Client: The target is a plant glucose-1-phosphate adenylyltransferase, possibly just one domain of it: MGADYYETEADKRFLAAKGSVPIGIGRNSHIKRAIVDKNARIGENVKIINSDNVQEAARETQGYFIKSGIVTVIKDALIPSGTVI

The starting binder is a nanobody, numbered sequentially along its chain: EVQLQASGGGLVQAGGSLRLSCAASGRTSSITVMAWFRQAPGKEREFVTAIEVKGSLTSYTDSVKGRFTISRDNAKNTVYLEMNSLKPEDTAVYYCATVTRTGVFRVTDLGAWDYWGQGTQVTVSS

Co-folded model of the target and the binder:
């Protein structure tokens, strides 16, 4: 299993425009400085931007964690549409 | 409280199709995600598929992708599982489940699902 790092929305839109839709990430989602497992599922209009600049958070039971300011969404996580992290 | 009624199971030959229904009643406006799980004899209950009620996200376990389709009818508070190209390994009791809260959760965590229906048996013969 692999994980993808997302720096900007442009990378996701580029893949969608070429007919490749990234598995697990819904339309109009903004993901910055985050690692997303290929088996995670992210709804539409999600923002994973760490707006509070949290450096460490142990949320593994919910399906994500933050280490050194980087959000990692782990396998089997479902992030409902409209979620902001 | 939410009550879930699953139906539509039966006996079918390999390669065949079935359609399951899960009707929700009670406080249905609080439902955010609905899902199907299955449990074969001697195995743990496993995630099959999920759908957002007020969004477009669907999720499938790898073994059913391309064969199973989840859909919803929000006017009837019902989700459906259309199962095609059935295999003997799909034999299981199928359960529907819901989440009535917002937030991130792991779909494979059985404790994350707030309400469960009674199961409906699907048996696929070779």
């Amino acid at each position: 299993m692999g994980a993808d790092y997302y720096e900007t929305e442009a990378d996701k839109r580029f893949l969608a425009a070429k007919g490749s839709v990234p598995i697990g990430i819904g339309r109009n989602s903004h993901i910055k400085r985050a690692i997303v497992d290929k088996n995670a599922r992210i709804g539409e209009n999600v923002k994973i931007i760490n707006s509070d600049n949290v450096q460490e958070a142990a949320r593994e039971t919910q399906g994500y964690f933050i280490k050194s300011g980087i959000v990692t969404v782990i396998k089997d996580a479902l992030i409902p549409s409209g979620t902001v992290i | 409280e939410v009550q879930l009624q699953a139906s539509g199971g039966g006996l079918v030959q390999a390669g065949g199709s079935l359609r399951l229904s899960c009707a929700a009643s009670g406080r249905t406006s609080s439902i955010t995600v609905m899902a199907w799980f299955r449990q074969a004899p001697g195995k743990e209950r496993e995630f099959v598929t999920a759908i957002e009620v007020k969004g477009s996200l669907t999720s499938y376990t790898d073994s059913v992708k391309g064969r199973f389709t989840i859909s919803r009818d929000n006017a009837k508070n019902t989700v459906y599982l259309e199962m095609n190209s059935l295999k003997p390994e799909d034999t299981a009791v199928y359960y529907c489940a819901t989440v009535t809260r917002t937030g991130v959760f792991r779909v494979t965590d059985l404790g994350a699902w707030d309400y469960w229906g009674q199961g409906t048996q699907v048996t696929v013969s070779s």

Where does it sit?

Consultant: Mostly on target loops, around R41 to E44 and I74 to S81, and beside Q62 to Y64. The binder's CDR2 meets target R41, E44 and S81, while CDR3 runs along D76 to I79. All structures and binding changes here are computational predictions, with no measurement to confirm them. Each trial is compared with the reference, the best design so far.

Client: Is E52Y, in CDR2, an improvement over the starting design?

Consultant: No, it is predicted to be a big step backward. Binder E52 hydrogen-bonds to target S81, including its backbone, whereas the tyrosine variant has no reliable pose. A bulky ring is probably a poor substitute for that carboxylate.

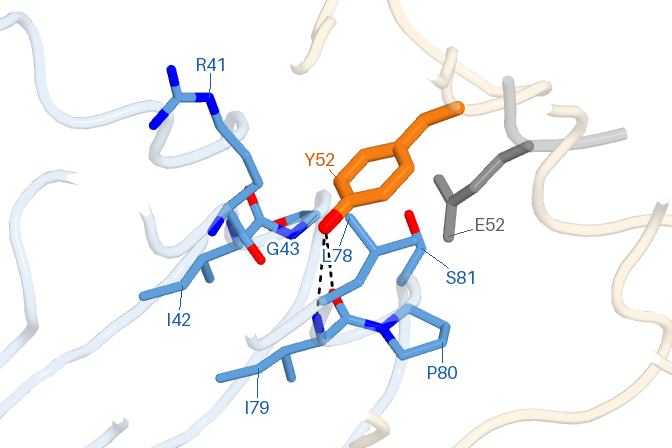
Binder edit E52Y near target L78, P80 and S81, with the old side chain gray, the new one orange and target residues blue. Only one of the repeated predictions is pictured each time, with dashes for its possible hydrogen bonds; only those that persist from model to model count as bonds in the text.

Client: Tell me what S59T in CDR2 and R106L in CDR3 do to affinity.

Consultant: Together they raise predicted affinity, and this becomes the reference. T59 keeps serine's hydrogen bond and packing with target R41. R106 lay against target G63 and D76; leucine also reaches T61, I74 and A77. That partly nonpolar patch may suit leucine, though neither edit is isolated.

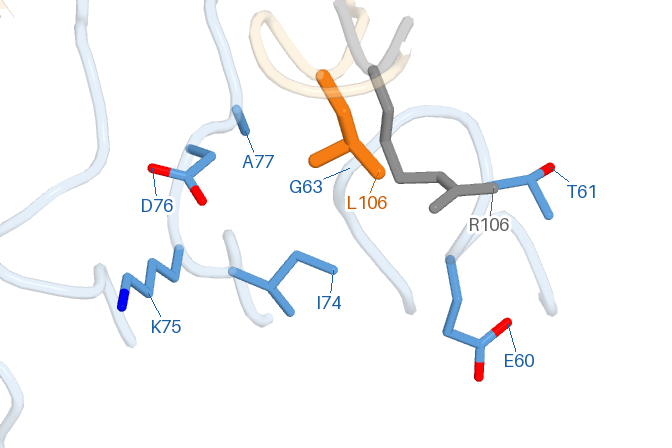
R106L among target T61, G63, I74, D76 and A77.

Client: I need a binder at least as good as the reference. Does G103E, in CDR3, clear that bar?

Consultant: No, it is predicted to fall short. Glycine only grazes target L78 and P80, and glutamate merely adds a brush with Q62. The contacts explain little; the loop may need glycine's flexibility.

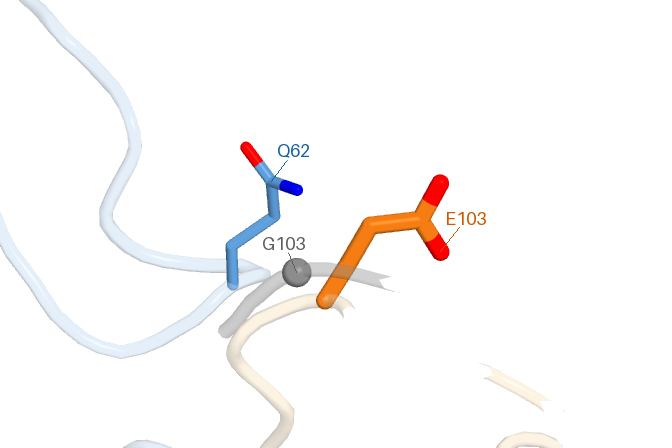
G103E beside target Q62.

Client: Does G103E combined with V104S favour or disfavour binding?

Consultant: The pair strongly disfavours it in the prediction. In the reference, binder V104 rests against target Y64 and I79. The variant cannot be placed with confidence, so there are no new contacts to explain why it fares so poorly.

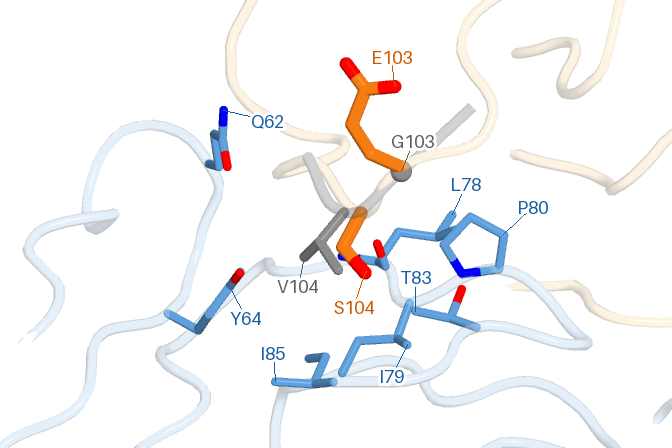
V104S and G103E laid onto the earlier design's pose, near target Q62, Y64, I79 and P80.

Client: Is V104S alone an improvement?

Consultant: Yes, a predicted improvement, and it is carried forward. Serine gives up valine's contact with target Y64, stays against I79 and hydrogen-bonds to the Q62 backbone, although binder F105 loses its own backbone bond there. A small hydroxyl seems well suited to that exposed backbone. Notice that an edit can help alone yet belong to an unfavourable pair.

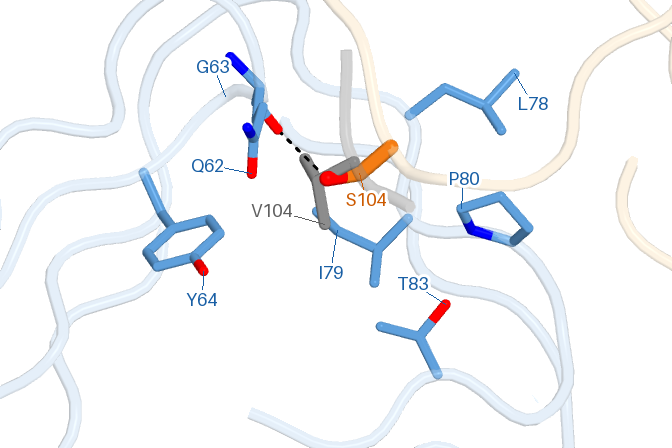
V104S beside target Q62, Y64 and I79.

Client: What do T59S, R101L and L106R do to affinity?

Consultant: They lower it in the model. S59 still touches target R41 but loses the hydrogen bond. R106 contacts target I74 and D76, giving up leucine's hold on G63 and A77. Binder position 101, in CDR3, makes no lasting contact either way. Undoing the earlier pair of edits is a plausible cause, but the blame cannot be divided.

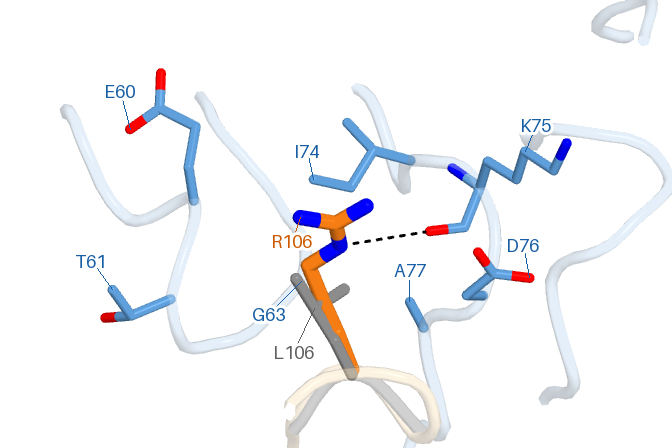
L106R among target G63, I74, D76 and A77.

Client: Does G55S in CDR2, together with G103E, match the reference?

Consultant: No, it is predicted to fall far short. Binder G55 just skims target S81, and G103 skims P80; with both replaced, no dependable pose emerges. G103E was already unfavourable alone, so this says little about serine at 55.

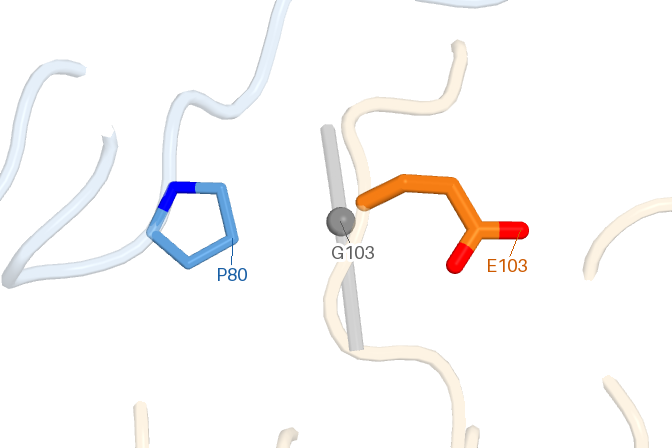
G103E laid onto the earlier design's pose, near target P80.

Client: Comment on V33H in CDR1 with G55D and L57W in CDR2.

Consultant: They heavily disfavour predicted binding. Binder V33 and L57 both lean on target L78, and L57 also lies along R41 to G43. The variant's placement is uncertain. Larger rings might crowd L78, and aspartate might repel target E44, but these are inferences about a combined change.

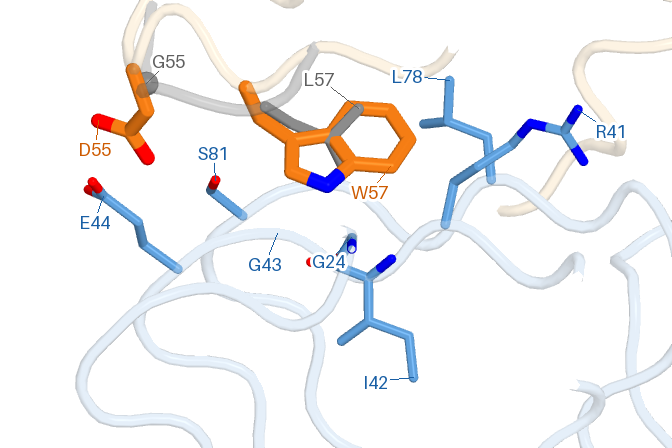
L57W and G55D laid onto the earlier design's pose, near target R41, G43, E44 and L78.

Client: Are T32V in CDR1, G55S and T59Q an improvement?

Consultant: Yes, the prediction improves, making this the new reference. V32 packs against target P80, where threonine had no stable contact, and S55 settles against G43 and E44. Q59 stays against target R41 but trades that hydrogen bond for bonds to the N39 and A77 backbones, probably thanks to its longer reach.

Nearby, binder T58 bonds through its backbone to target R41 and framework K65 bonds to N39, while binder S56 lets go of E44. The credit belongs to the edits as a set.

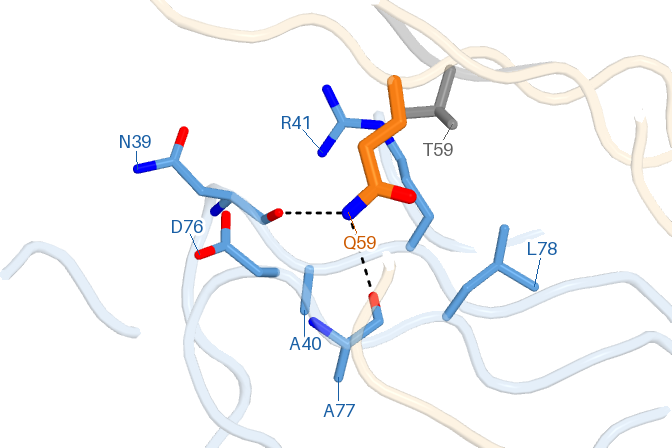
T59Q among target N39, R41 and A77.

Client: How does T108N, in CDR3, affect affinity?

Consultant: Computed affinity drops. Threonine packs against target D76, and asparagine does so too while adding a hydrogen bond. However, binder Q59 loses its bond to target A77, and binder K65 loses N39 and sits near the similarly charged R41. The local gain seems outweighed by losses elsewhere.

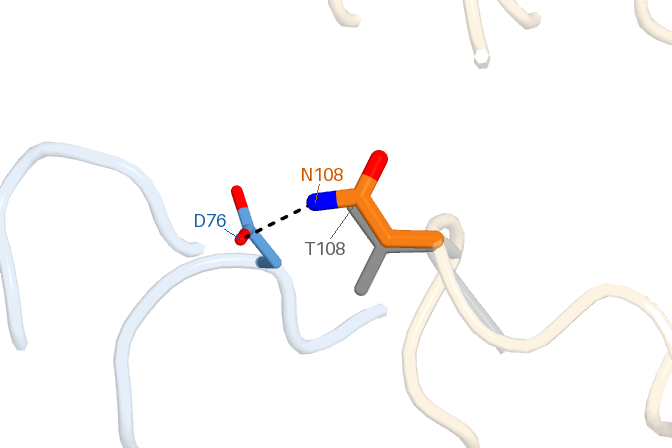
T108N beside target D76.

Client: Does a variant with S104Q, F105Y and T108H clear the bar?

Consultant: No, it misses by a wide margin in the prediction. In the reference, binder S104 bonds to the target Q62 backbone, F105 makes backbone bonds with Q62 and L78 while packing on L78, and T108 touches D76. Every replacement is larger, so crowding is possible, but there is no trustworthy pose to show it.

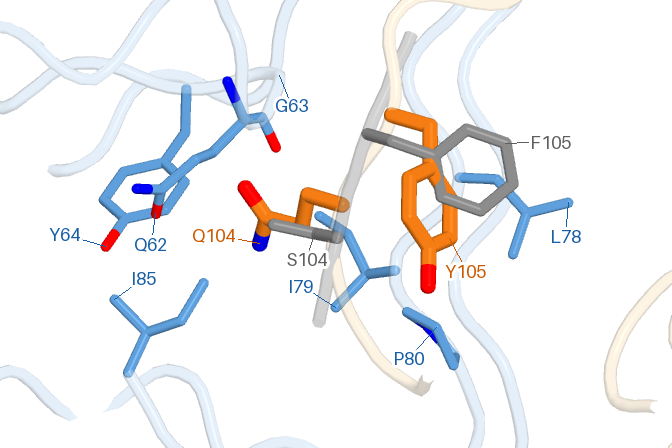
S104Q and F105Y laid onto the earlier design's pose, near target Q62, Y64, L78 and I79.

Client: Does L106N favour or disfavour binding?

Consultant: It is expected to disfavour binding strongly. Leucine's packing on target G63, I74 and A77 gives way to contact with D76 and a hydrogen bond to the K75 backbone. Binder V32 also comes off target P80. The residues are similar in size, so this single edit suggests that nonpolar packing is worth more here than a polar bond.

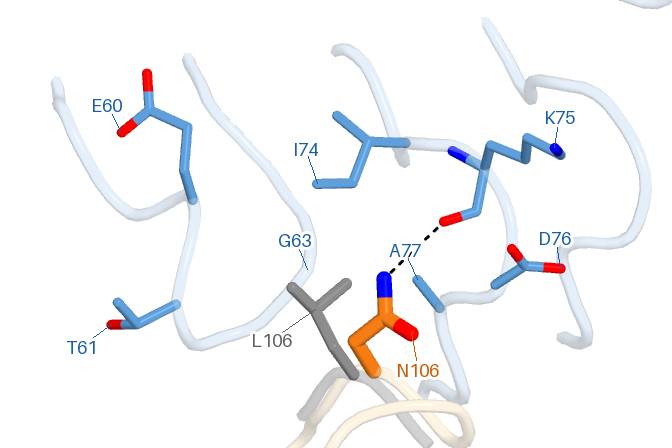
L106N among target G63, I74, K75, D76 and A77.

Client: Is L57A with S104V an improvement?

Consultant: No, the model makes it a step backward. Binder L57 now rests on target I25, and alanine loses that contact. V104 touches target G63, Y64 and I79 but cannot form serine's bond to Q62. That agrees with the earlier preference for serine, leaving the cost of L57A unknown.

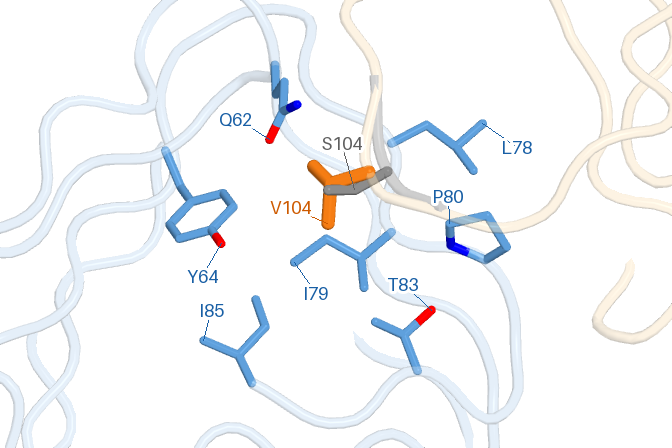
S104V beside target Q62, Y64 and I79.

Client: What happens to affinity with S104I and T108Y?

Consultant: Predicted affinity falls sharply. Isoleucine spreads across target Y64, I79, T83 and I85, at the cost of the Q62 bond. Y108 lies against target D76, as threonine did, and binder Q59 loses its bond to A77. Broader hydrophobic contact does not rescue this pair, and either edit could be responsible.

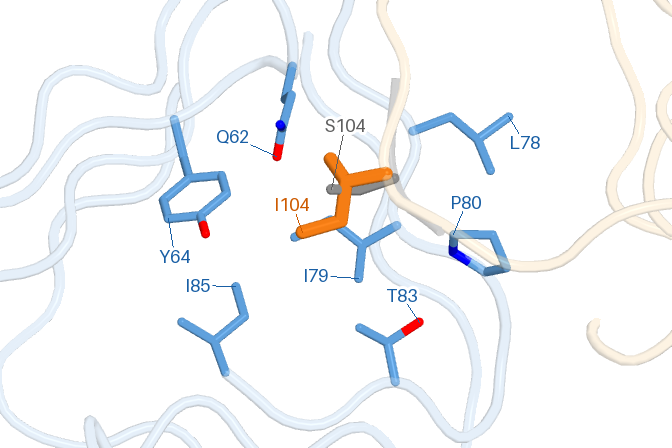
S104I among target Q62, Y64, I79, T83 and I85.

Client: Do E52Y, Q59N and S104G at least match the reference?

Consultant: No, they are computed to fall well below it. Y52 contacts target G43, L78 and P80 and bonds to the I79 backbone, but glutamate's bonds to S81 are gone. The shorter N59 keeps contact with target R41 without bonding to N39 or A77. G104 has no hydroxyl for target Q62 and only brushes its surroundings. Each edit removes a polar anchor, which plausibly explains the result.

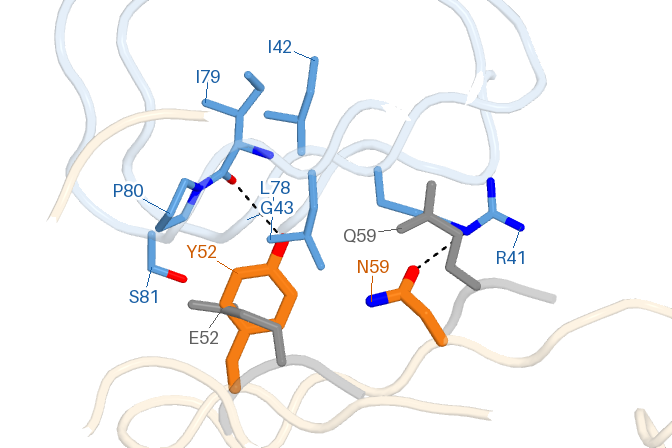
E52Y and Q59N near target R41, G43, L78, I79, P80 and S81.

Client: Do G103R, S104Y and F105V favour binding?

Consultant: They greatly disfavour it in the model, which finds no convincing pose. They replace the flexible glycine near target P80, the serine bonded to Q62 and the ring lying on L78. Any of these could unsettle CDR3.

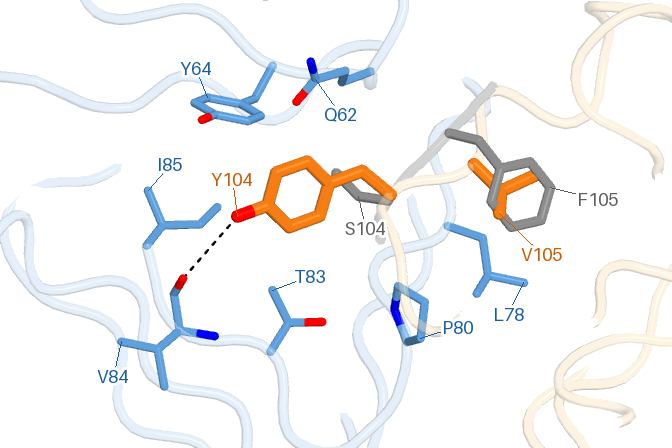
S104Y and F105V near target Q62, Y64, L78 and P80.

Client: Is G103T with V107P an improvement?

Consultant: No, it is a large predicted setback. Threonine gains contact with target Q62, where glycine only skimmed P80. Binder V107 packs on target D76 and L78 and bonds backbone to backbone with D76. Proline touches A77 and L78 but lacks a backbone NH, and that bond disappears, along with binder T108's contact with D76. This is a likely cause, though G103T may contribute.

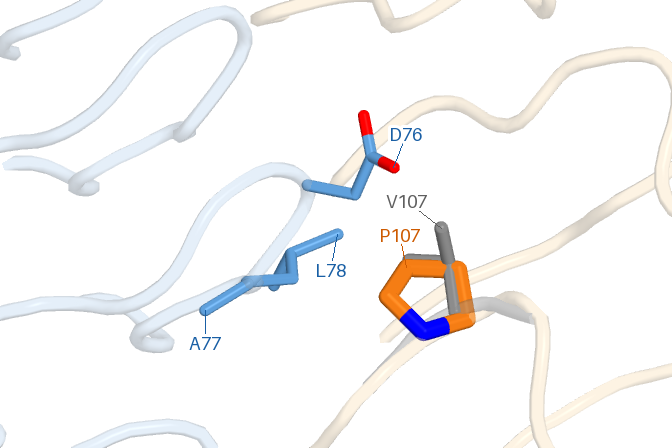
V107P beside target D76, A77 and L78.

Client: Which design comes out best overall?

Consultant: The one carrying T32V, G55S, S59Q, V104S and R106L relative to the start. It is predicted to bind far better than the starting design, with a confidently modelled interface.

Its sequence is: EVQLQASGGGLVQAGGSLRLSCAASGRTSSIVVMAWFRQAPGKEREFVTAIEVKSSLTQYTDSVKGRFTISRDNAKNTVYLEMNSLKPEDTAVYYCATVTRTGSFLVTDLGAWDYWGQGTQVTVSS

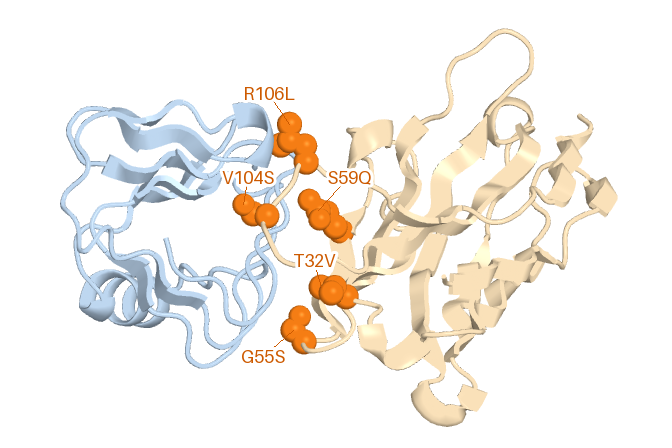
The whole final complex, with the target pale blue, the binder pale orange and side chains that differ from the start as orange spheres.

Client: So what does this target want from a binder?

Consultant: The predictions favour a CDR3 whose backbone pairs with target Q62, L78 and D76 through binder F105 and V107, with those side chains and V33 covering L78. The clearest preferences are flexible glycine at binder 103, small polar serine at 104, nonpolar leucine at 106 against target I74 and A77, and threonine over asparagine at 108.

In CDR2, they favour glutamate at 52 for target S81. Glutamine at 59 reaching the target N39 and A77 backbones, serine at 55 beside G43 and E44, and CDR1 valine at 32 on P80 are supported only as a group.

They argue against tyrosine at binder 52, glutamate at 103 and asparagine at 106, and, less certainly, against bulk at 104 or proline at 107. Above all, avoid gaining a hydrogen bond or extra packing at the expense of the contacts that already anchor the binder.